A tryptophan on a helix is the most distinctive residue of this site on the target, a TusA family sulfurtransferase from a Pseudomonadota bacterium. Methionines and an isoleucine lie nearby, along with a strand carrying polar and acidic side chains. The binder is an antibody Fv, numbered sequentially along each chain.

Target: MARTERAAQTLDMKGMNCPMPLIWARNMMEIMEPGESIEVLATDPGTIRDFKVYAKSAGHELVNWSETRGLITILLKKGAA

Starting binder: VH: QVQLVQSGAEVKKPGSSVKVSCKASGGKISNLVLSWVRQAPGQGLEWMGWIFPILGTTNYAQKFQGRVIITADESSNTAYMELNSLKSEDTAVYYCAKNEKGFRISPDGTSDGNFGIWGQGTMVTVSS VL: DIVLTQTPLSLPVSLGDQASISCRSSQSLLDSNGNNYLHWYLQKPGQSPKLLIYKASNRYSGVPDRFSGSGSGTDFTLKISRVEAEDLGVYFCSQGLYTAPVTFGAGTKLELK

The two are predicted to dock like this:
Amino acid sequence: MARTERAAQTLDMKGMNCPMPLIWARNMMEIMEPGESIEVLATDPGTIRDFKVYAKSAGHELVNWSETRGLITILLKKGAA
Amino acid sequence: QVQLVQSGAEVKKPGSSVKVSCKASGGKISNLVLSWVRQAPGQGLEWMGWIFPILGTTNYAQKFQGRVIITADESSNTAYMELNSLKSEDTAVYYCAKNEKGFRISPDGTSDGNFGIWGQGTMVTVSS
Amino acid sequence: DIVLTQTPLSLPVSLGDQASISCRSSQSLLDSNGNNYLHWYLQKPGQSPKLLIYKASNRYSGVPDRFSGSGSGTDFTLKISRVEAEDLGVYFCSQGLYTAPVTFGAGTKLELK
């Protein structure tokens, strides 16, 4: 297994409905440095799609994501621009 | 590097309120998770609560819920801790402290924390 | 709340001695990622606390390598390999476990014999 990237901060958004996990992640991205990552924990299934769209439109990298037993884990890295 | 400078010592009567300031330099207050910790004379440290202004969240220790108000003013780059209905047992040095990176945070204000940068402390004496 | 019990409460030493301070937690401080949320601070007379060790064993920036931390779960130790005069003061352990409010141990006073 290749090296796993670790987040600088974690946002625990379990139990929050879309779009709340995305809103909080955007606010955090505003104060992060390029190349830093955040981990987002969520339970609303729509969260993955929201983050895919956001990362593409904002120029950030969706490093990976998973969904296991209703827990969504997203690793989002701030882009250079 | 962030530095935290607090307001001067205060002498207060029981039943009154105190508002201690904590001015940040070397960084924006809005980007910090900032805690307040107090220490009664000759005693240990007691966490009171924290604020994370960019996310608009606060969290207060149960003991102080209803008596403490923690705020931040981005224009002056200053955080404040107000403690109401003062009693003699509130006599203590009050510190502001910055949480280090790598914290975990939730909407109800729950956060882990260790404190790498501390203000110099503000002595608050409550006496009749 | 998580209770932290420090021993000893007072530790008389001579300069150059090795010193060892224990902190025991009423609950495990080990999270699912393998991190122990136990931290150590030094408070010198008339000063604010200073972070020495974070997450059980990591030295904070600028902390001399004579300080080391160890332990996991509920039992943690801070060691000073050769005590210097600047090391005198009160040592506090603290827990910052995400699921609990921050709490501190009662402190260990490191003082000259």
């Amino acid at each position: 297994m290749a090296r796993t990237e670790r987040a600088a901060q974690t946002l625990d958004m379990k139990g929050m409905n879309c779009p709340m996990p995305l809103i909080w992640a955007r606010n955090m991205m505003e104060i992060m440095e390029p190349g830093e990552s955040i981990e987002v924990l969520a339970t609303d299934p729509g969260t993955i799609r929201d983050f895919k769209v956001y990362a593409k439109s904002a120029g950030h990298e969706l490093v990976n994501w998973s969904e296991t037993r209703g827990l969504i884990t997203i690793l989002l890295k701030k882009g250079a621009a | 590097q962030v530095q935290l400078v607090q307001s001067g010592a205060e002498v207060k009567k029981p039943g009154s309120s105190v508002k201690v300031s904590c001015k940040a330099s070397g960084g924006k207050i809005s980007n910090l998770v900032l805690s307040w910790v107090r220490q009664a004379p000759g005693q240990g440290l007691e966490w009171m609560g924290w604020i994370f202004p960019i996310l608009g969240t606060t969290n207060y220790a149960q003991k102080f819920q209803g008596r403490v108000i923690i705020t931040a003013d981005e224009s002056s780059n200053t955080a404040y801790m107000e403690l109401n209905s003062l009693k003699s047992e509130d006599t203590a040095v009050y510190y502001c402290a910055k949480n280090e990176k790598g914290f975990r945070i939730s909407p109800d204000g729950t956060s882990d924390g260790n404190f790498g940068i501390w203000g110099q402390g503000t002595m608050v004496t409550v006496s009749s | 709340d998580i209770v932290l019990t420090q021993t000893p409460l007072s530790l008389p030493v001579s300069l150059g001695d090795q010193a060892s301070i224990s902190c025991r937690s009423s609950q495990s401080l080990l999270d699912s990622n393998g991190n122990n949320y136990l931290h150590w601070y030094l408070q010198k007379p008339g000063q604010s606390p200073k972070l020495l060790i974070y997450k059980a064993s990591n030295r904070y920036s600028g902390v001399p390598d004579r300080f080391s931390g160890s332990g996991s779960g509920t039992d943690f130790t801070l060691k000073i390999s050769r005590v210097e005069a600047e090391d005198l003061g009160v040592y506090f352990c603290s827990q910052g476990l995400y699921t609990a409010p921050v709490t501190f141990g009662a402190g260990t006073k490191l003082e000259l014999k």

All structures and outcomes here are computed predictions, not measurements. Binder residues are marked heavy or light, and unmarked residues belong to the target. Each candidate is compared with the parent, the best design so far.

At the start, heavy CDR-H2 rests on the helical residues Trp24, Met28 and Ile31. Heavy CDR-H3 pairs backbone to backbone with Ala8, Thr10 and Asp12, and light Tyr98 hydrogen-bonds to Asp12.

## Candidate 1

Does the variant with heavy F52Y and S106T gain or lose predicted affinity?

Result: It loses, and the parent stays. In the parent, heavy Phe52 lies against Met28 and Ile31, and heavy Ser106 against Asp12. The added hydroxyl or methyl may crowd these spots, but the variant has no reliable pose to check.

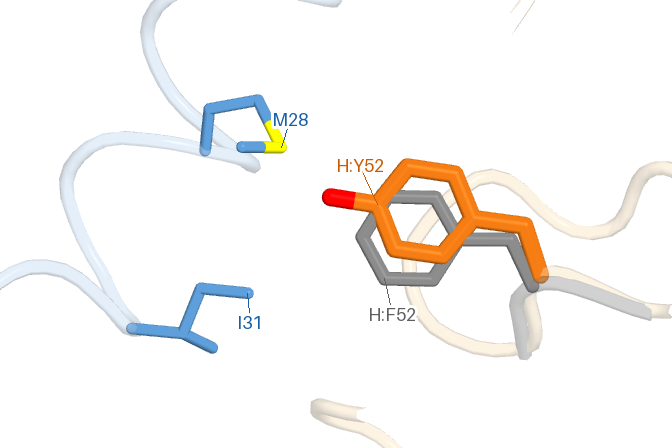
Heavy F52Y laid onto the parent's pose near Met28 and Ile31, with the old side chain gray, the new one orange and target residues blue. Only one of the repeated predictions is pictured each time, with dashes for its possible hydrogen bonds; the text goes by what most predictions agree on, which may be fewer bonds.

## Candidate 2

What is the verdict on heavy K101D with F103G?

Result: Predicted to be detrimental, so both are dropped. Heavy Lys101 forms a salt bridge with Glu36, which aspartate would be expected to repel. Glycine removes the heavy Phe103 ring that covers Gln9. With the variant's placement uncertain, both explanations are inferences.

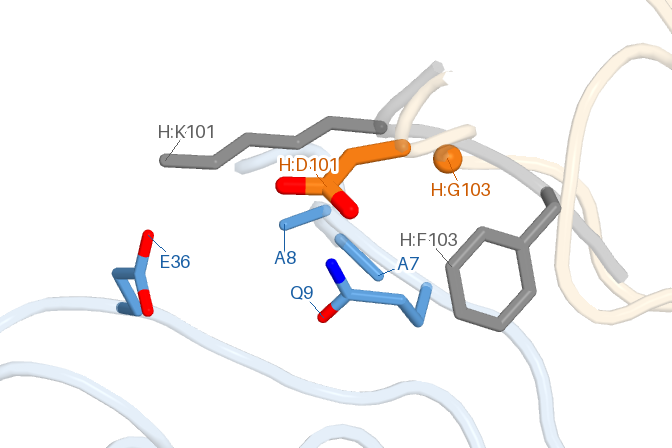
Heavy K101D and F103G laid onto the parent's pose near Ala8, Gln9 and Glu36.

## Candidate 3

Are heavy S30R, F103Y and T110V together harmful or helpful?

Result: Helpful, by prediction, and this becomes the parent. Heavy Ser30 has no steady contact, whereas arginine reaches Glu30 to form a salt bridge. Heavy Tyr103 keeps the Gln9 packing and Thr10 backbone bond, and heavy position 110 stays out of steady contact. The charge pair is a plausible contributor, though no mutation is tested alone.

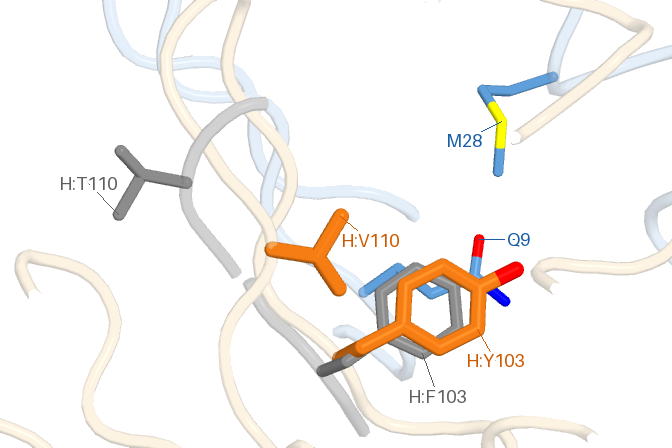
Heavy F103Y and T110V, with Gln9 and Met28.

## Candidate 4

Before we order heavy L55Y with I105L, do they hurt binding?

Result: No, they are predicted to help, and both are carried forward. Heavy Leu55 only rests on Trp24 and Met28. Tyrosine also touches Asn27 and hydrogen-bonds to the backbone of Trp24 and Met28, which may anchor CDR-H2 to the helix. Heavy Leu105 keeps the backbone bonds to Thr10 and Asp12 and the packing on Leu11 and Trp24, though it misses Met28 in this model. Heavy Thr57 loses touch with Trp24.

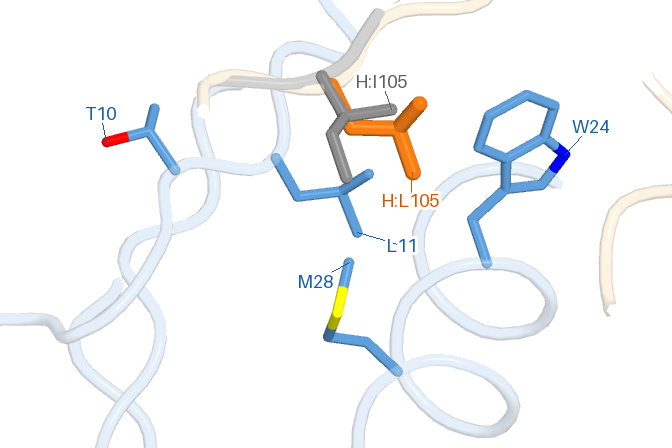
Heavy I105L with Thr10, Leu11, Trp24 and Met28.

## Candidate 5

Would heavy L34I make a stronger or a weaker binder?

Result: Neither; it is modelled as about equivalent, and the parent stays. This CDR-H1 position makes no steady target contact with either of these similar side chains.

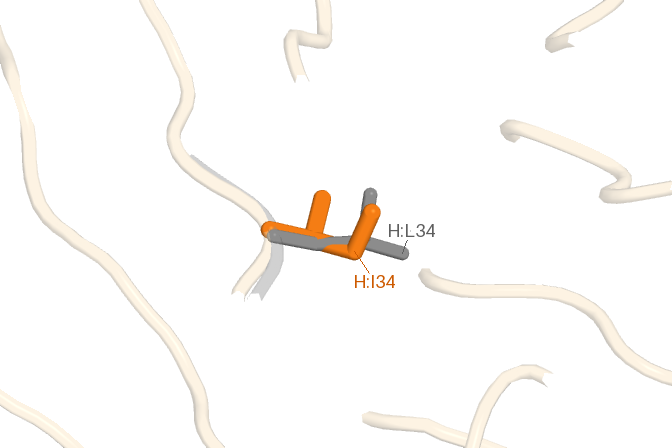
Heavy L34I, with no target residue close enough to draw.

## Candidate 6

Does predicted affinity rise or fall with heavy Y55W and Y103F?

Result: It falls sharply, and neither is kept. Both mutations remove a tyrosine hydroxyl, and tryptophan puts a larger ring where heavy Tyr55 bonds to the helix. Poor fit is possible, but no trustworthy pose emerges to confirm it.

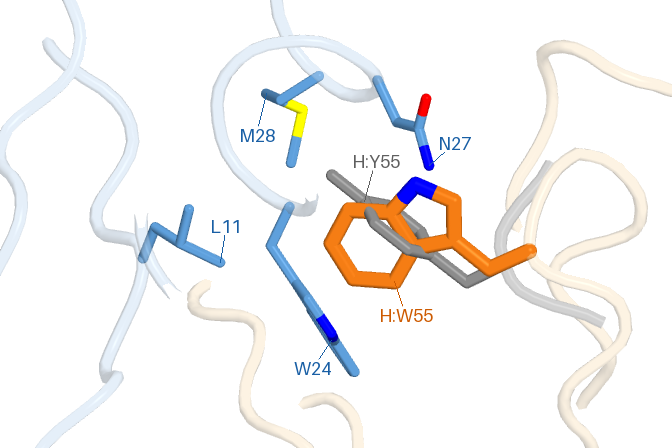
Heavy Y55W with Leu11, Trp24, Asn27 and Met28.

## Candidate 7

What is the verdict on heavy G102N, Y103H and R104Q?

Result: Strongly detrimental in the model, so the parent stands. These positions run along Ala8, Gln9 and Thr10. Asparagine restricts a flexible glycine backbone, histidine offers a smaller ring, and glutamine lacks the charge that pairs heavy Arg104 with Asp12. The pose is too uncertain to separate these possible causes.

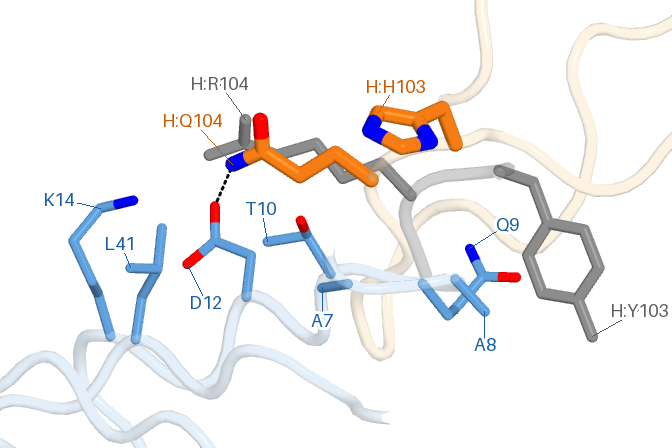
Heavy Y103H and R104Q with Gln9, Thr10, Asp12 and Lys14.

## Candidate 8

Is heavy N99T harmful or helpful?

Result: Helpful, the prediction says, and it joins the parent. Neither side chain steadily touches the target from this spot at the base of CDR-H3, and heavy Pro107 loses its contact with Trp24. The contacts do not explain the gain.

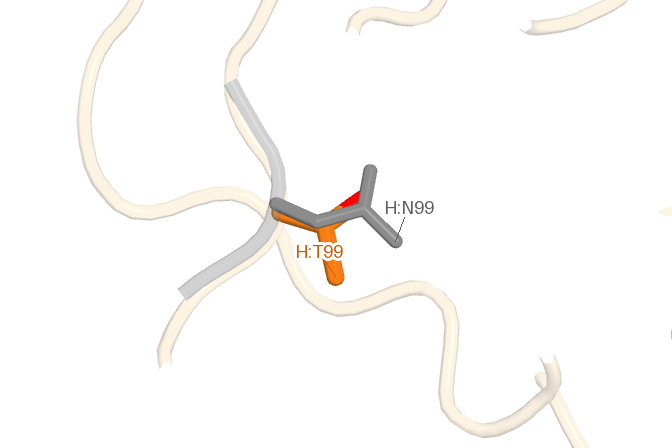
Heavy N99T, with no target residue close enough to draw.

## Candidate 9

Would ordering heavy Y55L with L105V cost us binding?

Result: Yes, predicted binding suffers greatly, and both are discarded. Heavy Leu55 still touches Trp24 and Asn27, but gives up Met28 and the hydrogen bonds to the helix. Heavy Val105 retains the parent's backbone bonds and its packing on Leu11, Trp24 and Met28, the last of which varies between models. That points toward heavy position 55, without isolating it.

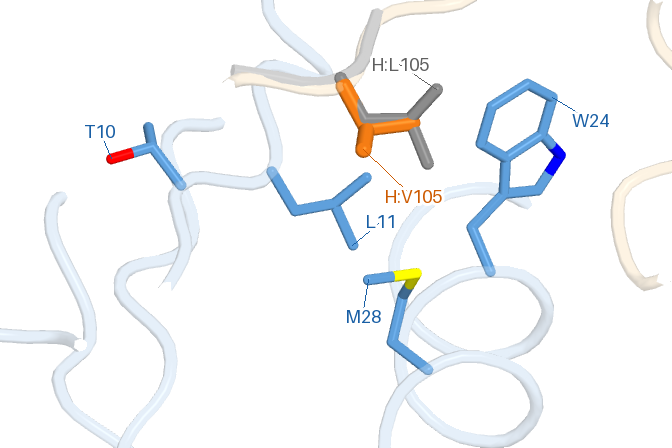
Heavy L105V with Thr10, Leu11, Trp24 and Met28.

## Candidate 10

Would heavy Y55Q, Y103W and R104N give a stronger or a weaker binder?

Result: Much weaker, as computed, so the parent stays. Heavy Gln55 hydrogen-bonds to Asn27 and the Trp24 backbone but leaves Met28, as does heavy Leu105. Heavy Trp103 only grazes Gln9 and Thr10, and heavy Asn104 trades the Asp12 salt bridge for a hydrogen bond to Thr10. New contacts from heavy Ile54 to Asn27 and heavy Thr57 to Trp24 apparently cannot compensate.

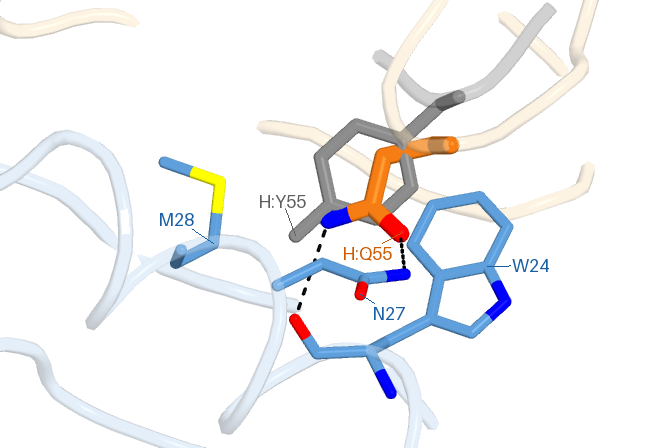
Heavy Y55Q with Trp24, Asn27 and Met28.

## Candidate 11

Does heavy S106H gain or lose affinity against the parent?

Result: It is predicted to lose, and serine stays. Histidine sits against Asp12 as serine does, and heavy Pro107 regains Trp24. Its bulk may be awkward here, but the contacts show no clear cause.

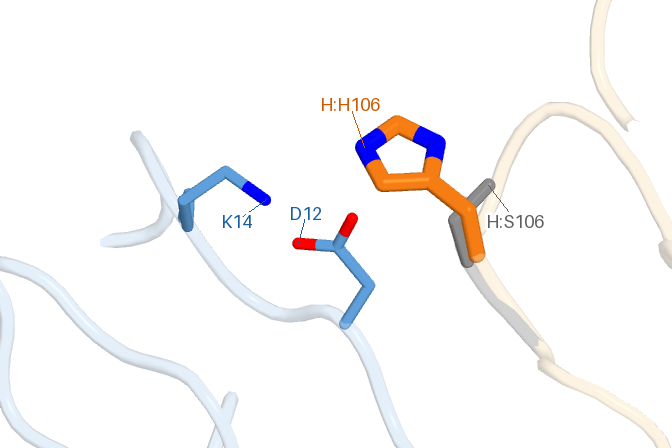
Heavy S106H with Asp12 and Lys14.

## Candidate 12

What is the verdict on heavy R104K, L105A and S106R?

Result: A large predicted loss, and none is kept. Heavy Lys104 still lies along Thr10 and Asp12, but the salt bridge passes to heavy Arg106. Heavy Ala105 holds the backbone bonds yet no longer reaches Leu11, Trp24 or Met28, although heavy Pro107 regains Trp24. A relocated charge pair seems not to make up for these losses.

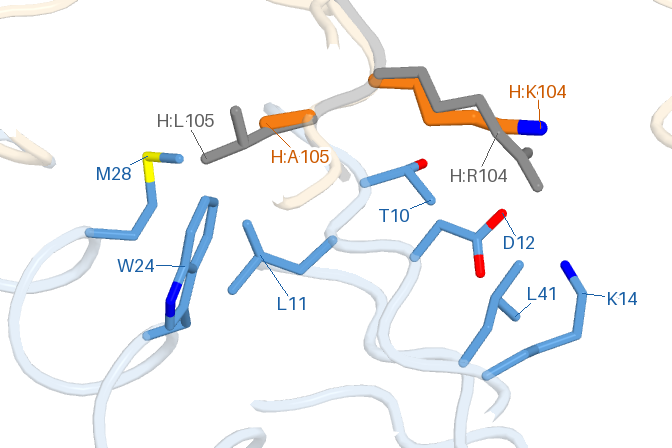
Heavy R104K and L105A with Leu11, Asp12, Trp24 and Met28.

## Candidate 13

Is heavy F52V with K101I harmful or helpful?

Result: Very harmful, by prediction, so the parent is unchanged. Valine shortens the side chain with which heavy Phe52 reaches Ile31, and isoleucine cannot replace the salt bridge from heavy Lys101 to Glu36. Either could matter, as the model finds no dependable pose.

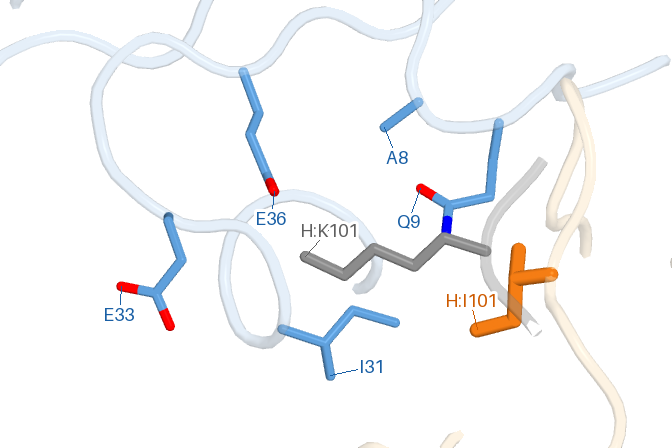
Heavy K101I laid onto the parent's pose near Gln9, Glu33 and Glu36.

## Candidate 14

Before heavy R104F goes on the order sheet, does it hurt binding?

Result: Yes, modelled binding suffers badly, and arginine stays. Phenylalanine still contacts Thr10 and Asp12 and removes the positive charge close to Lys14, but it forms no salt bridge. This single mutation suggests that pairing with Asp12 outweighs any repulsion from Lys14.

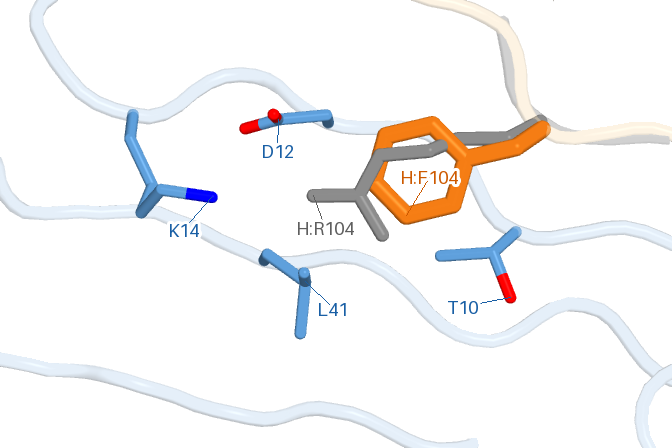
Heavy R104F with Thr10, Asp12, Lys14 and Leu41.

## Candidate 15

Would heavy Y55H be stronger or weaker?

Result: Far weaker in the prediction, so tyrosine stays. Histidine still lies against Trp24, Asn27 and Met28 but makes no hydrogen bond to their backbone, and heavy Leu105 slips off Met28. A ring alone seems insufficient without the reach of tyrosine's hydroxyl.

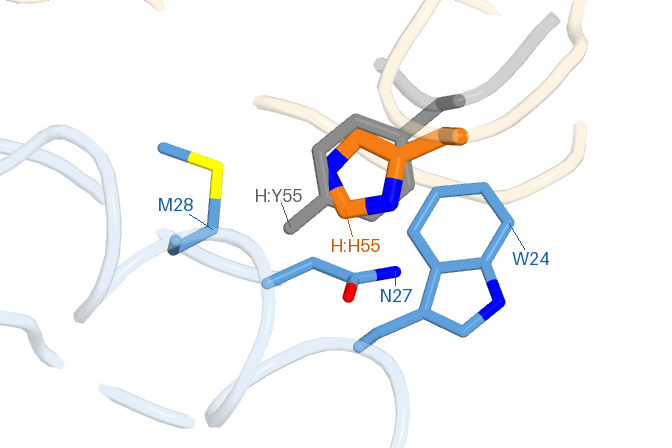
Heavy Y55H with Trp24, Asn27 and Met28.

## Candidate 16

Do heavy Y55F, Y103F and L105I gain or lose affinity?

Result: Together they lose a great deal of predicted affinity and are dropped. Heavy Phe55 preserves the packing but not the hydrogen bonds, echoing histidine. Heavy Phe103 shifts from Gln9 to Met28, heavy Ile105 leaves Met28, and heavy Pro107 regains Trp24. The missing hydroxyl at heavy position 55 is a likely factor, though not the only possible one.

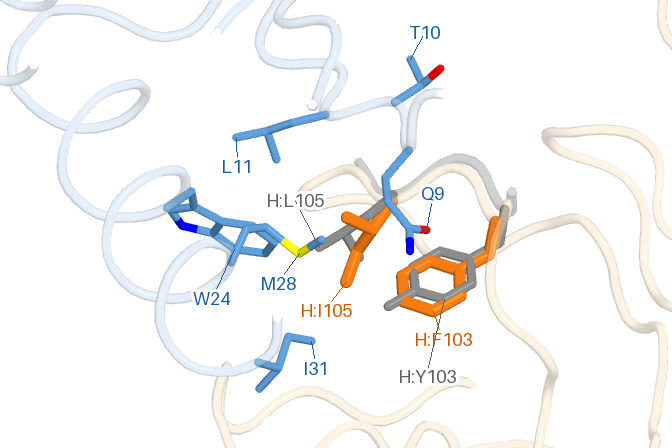
Heavy Y103F and L105I with Gln9, Leu11, Trp24 and Met28.

## Candidate 17

What is the verdict on heavy R30Y?

Result: Detrimental, as modelled, and arginine is retained. The salt bridge with Glu30 disappears, and tyrosine finds no steady contact in its place. This supports a real contribution from the charge pair.

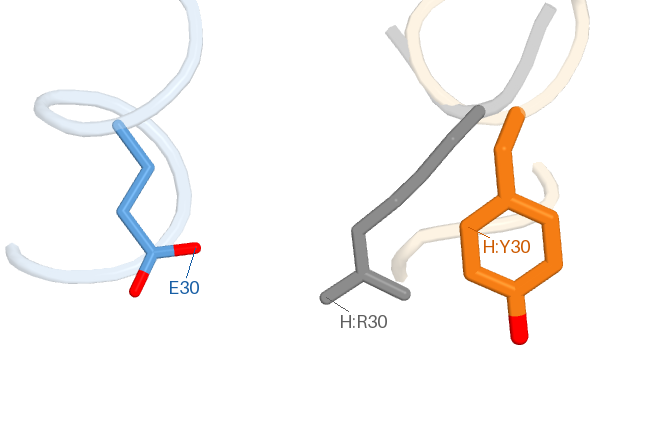
Heavy R30Y with Glu30.

## Candidate 18

Are heavy V33L and T57M harmful or helpful?

Result: Helpful, according to the prediction, and both are kept. The parent's heavy Thr57 has no steady contact, while the longer, flexible methionine settles against Trp24. Heavy Pro107 also returns to Trp24, and heavy Lys101 adds packing on Glu36. Better cover of the tryptophan may explain the gain, though heavy Leu33, out of contact like the valine before it, could act indirectly.

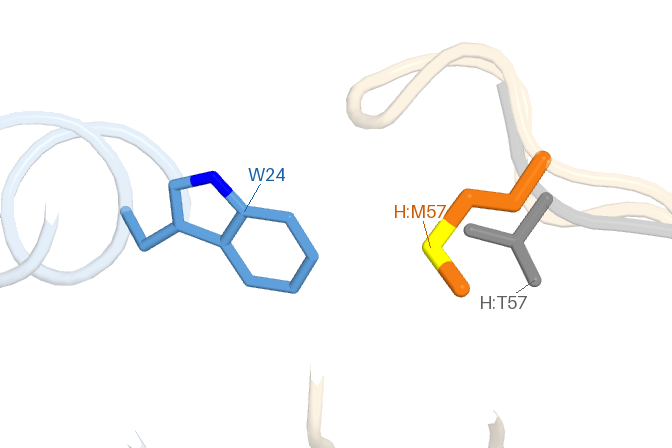
Heavy T57M with Trp24.

## What the target wants

Candidate 18 is the best design overall, carrying heavy S30R, V33L, L55Y, T57M, N99T, F103Y, I105L and T110V. Its predicted binding is far better than the start's, and its interface is modelled with confidence.

Final binder: VH: QVQLVQSGAEVKKPGSSVKVSCKASGGKIRNLLLSWVRQAPGQGLEWMGWIFPIYGMTNYAQKFQGRVIITADESSNTAYMELNSLKSEDTAVYYCAKTEKGYRLSPDGVSDGNFGIWGQGTMVTVSS VL: DIVLTQTPLSLPVSLGDQASISCRSSQSLLDSNGNNYLHWYLQKPGQSPKLLIYKASNRYSGVPDRFSGSGSGTDFTLKISRVEAEDLGVYFCSQGLYTAPVTFGAGTKLELK

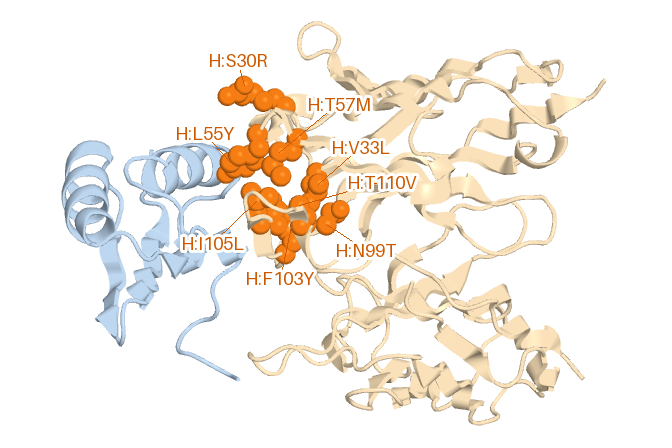
The final complex, with the target pale blue, the binder pale orange and side chains that differ from the start as orange spheres.

On the helix, the predictions favor tyrosine at heavy position 55, combining ring packing with hydrogen bonds to the backbone of Trp24 and Met28. They also favor nonpolar cover around Trp24 from heavy Met57, Leu105 and Pro107, with heavy Phe52 against Ile31.

Along the strand, they favor backbone pairing from heavy Gly102, Tyr103 and Leu105, with the tyrosine lying on Gln9 and a small serine at heavy position 106. The acidic residues are best met by positive side chains: heavy Arg104 for Asp12, heavy Arg30 for Glu30 and, on evidence from combined mutations only, heavy Lys101 for Glu36.

The clearest things to avoid, each tested alone, are histidine at heavy position 55 or 106 and an uncharged aromatic ring in place of either arginine. Cutting heavy Leu105 back to alanine also looks unfavorable, though that mutation appears only alongside others.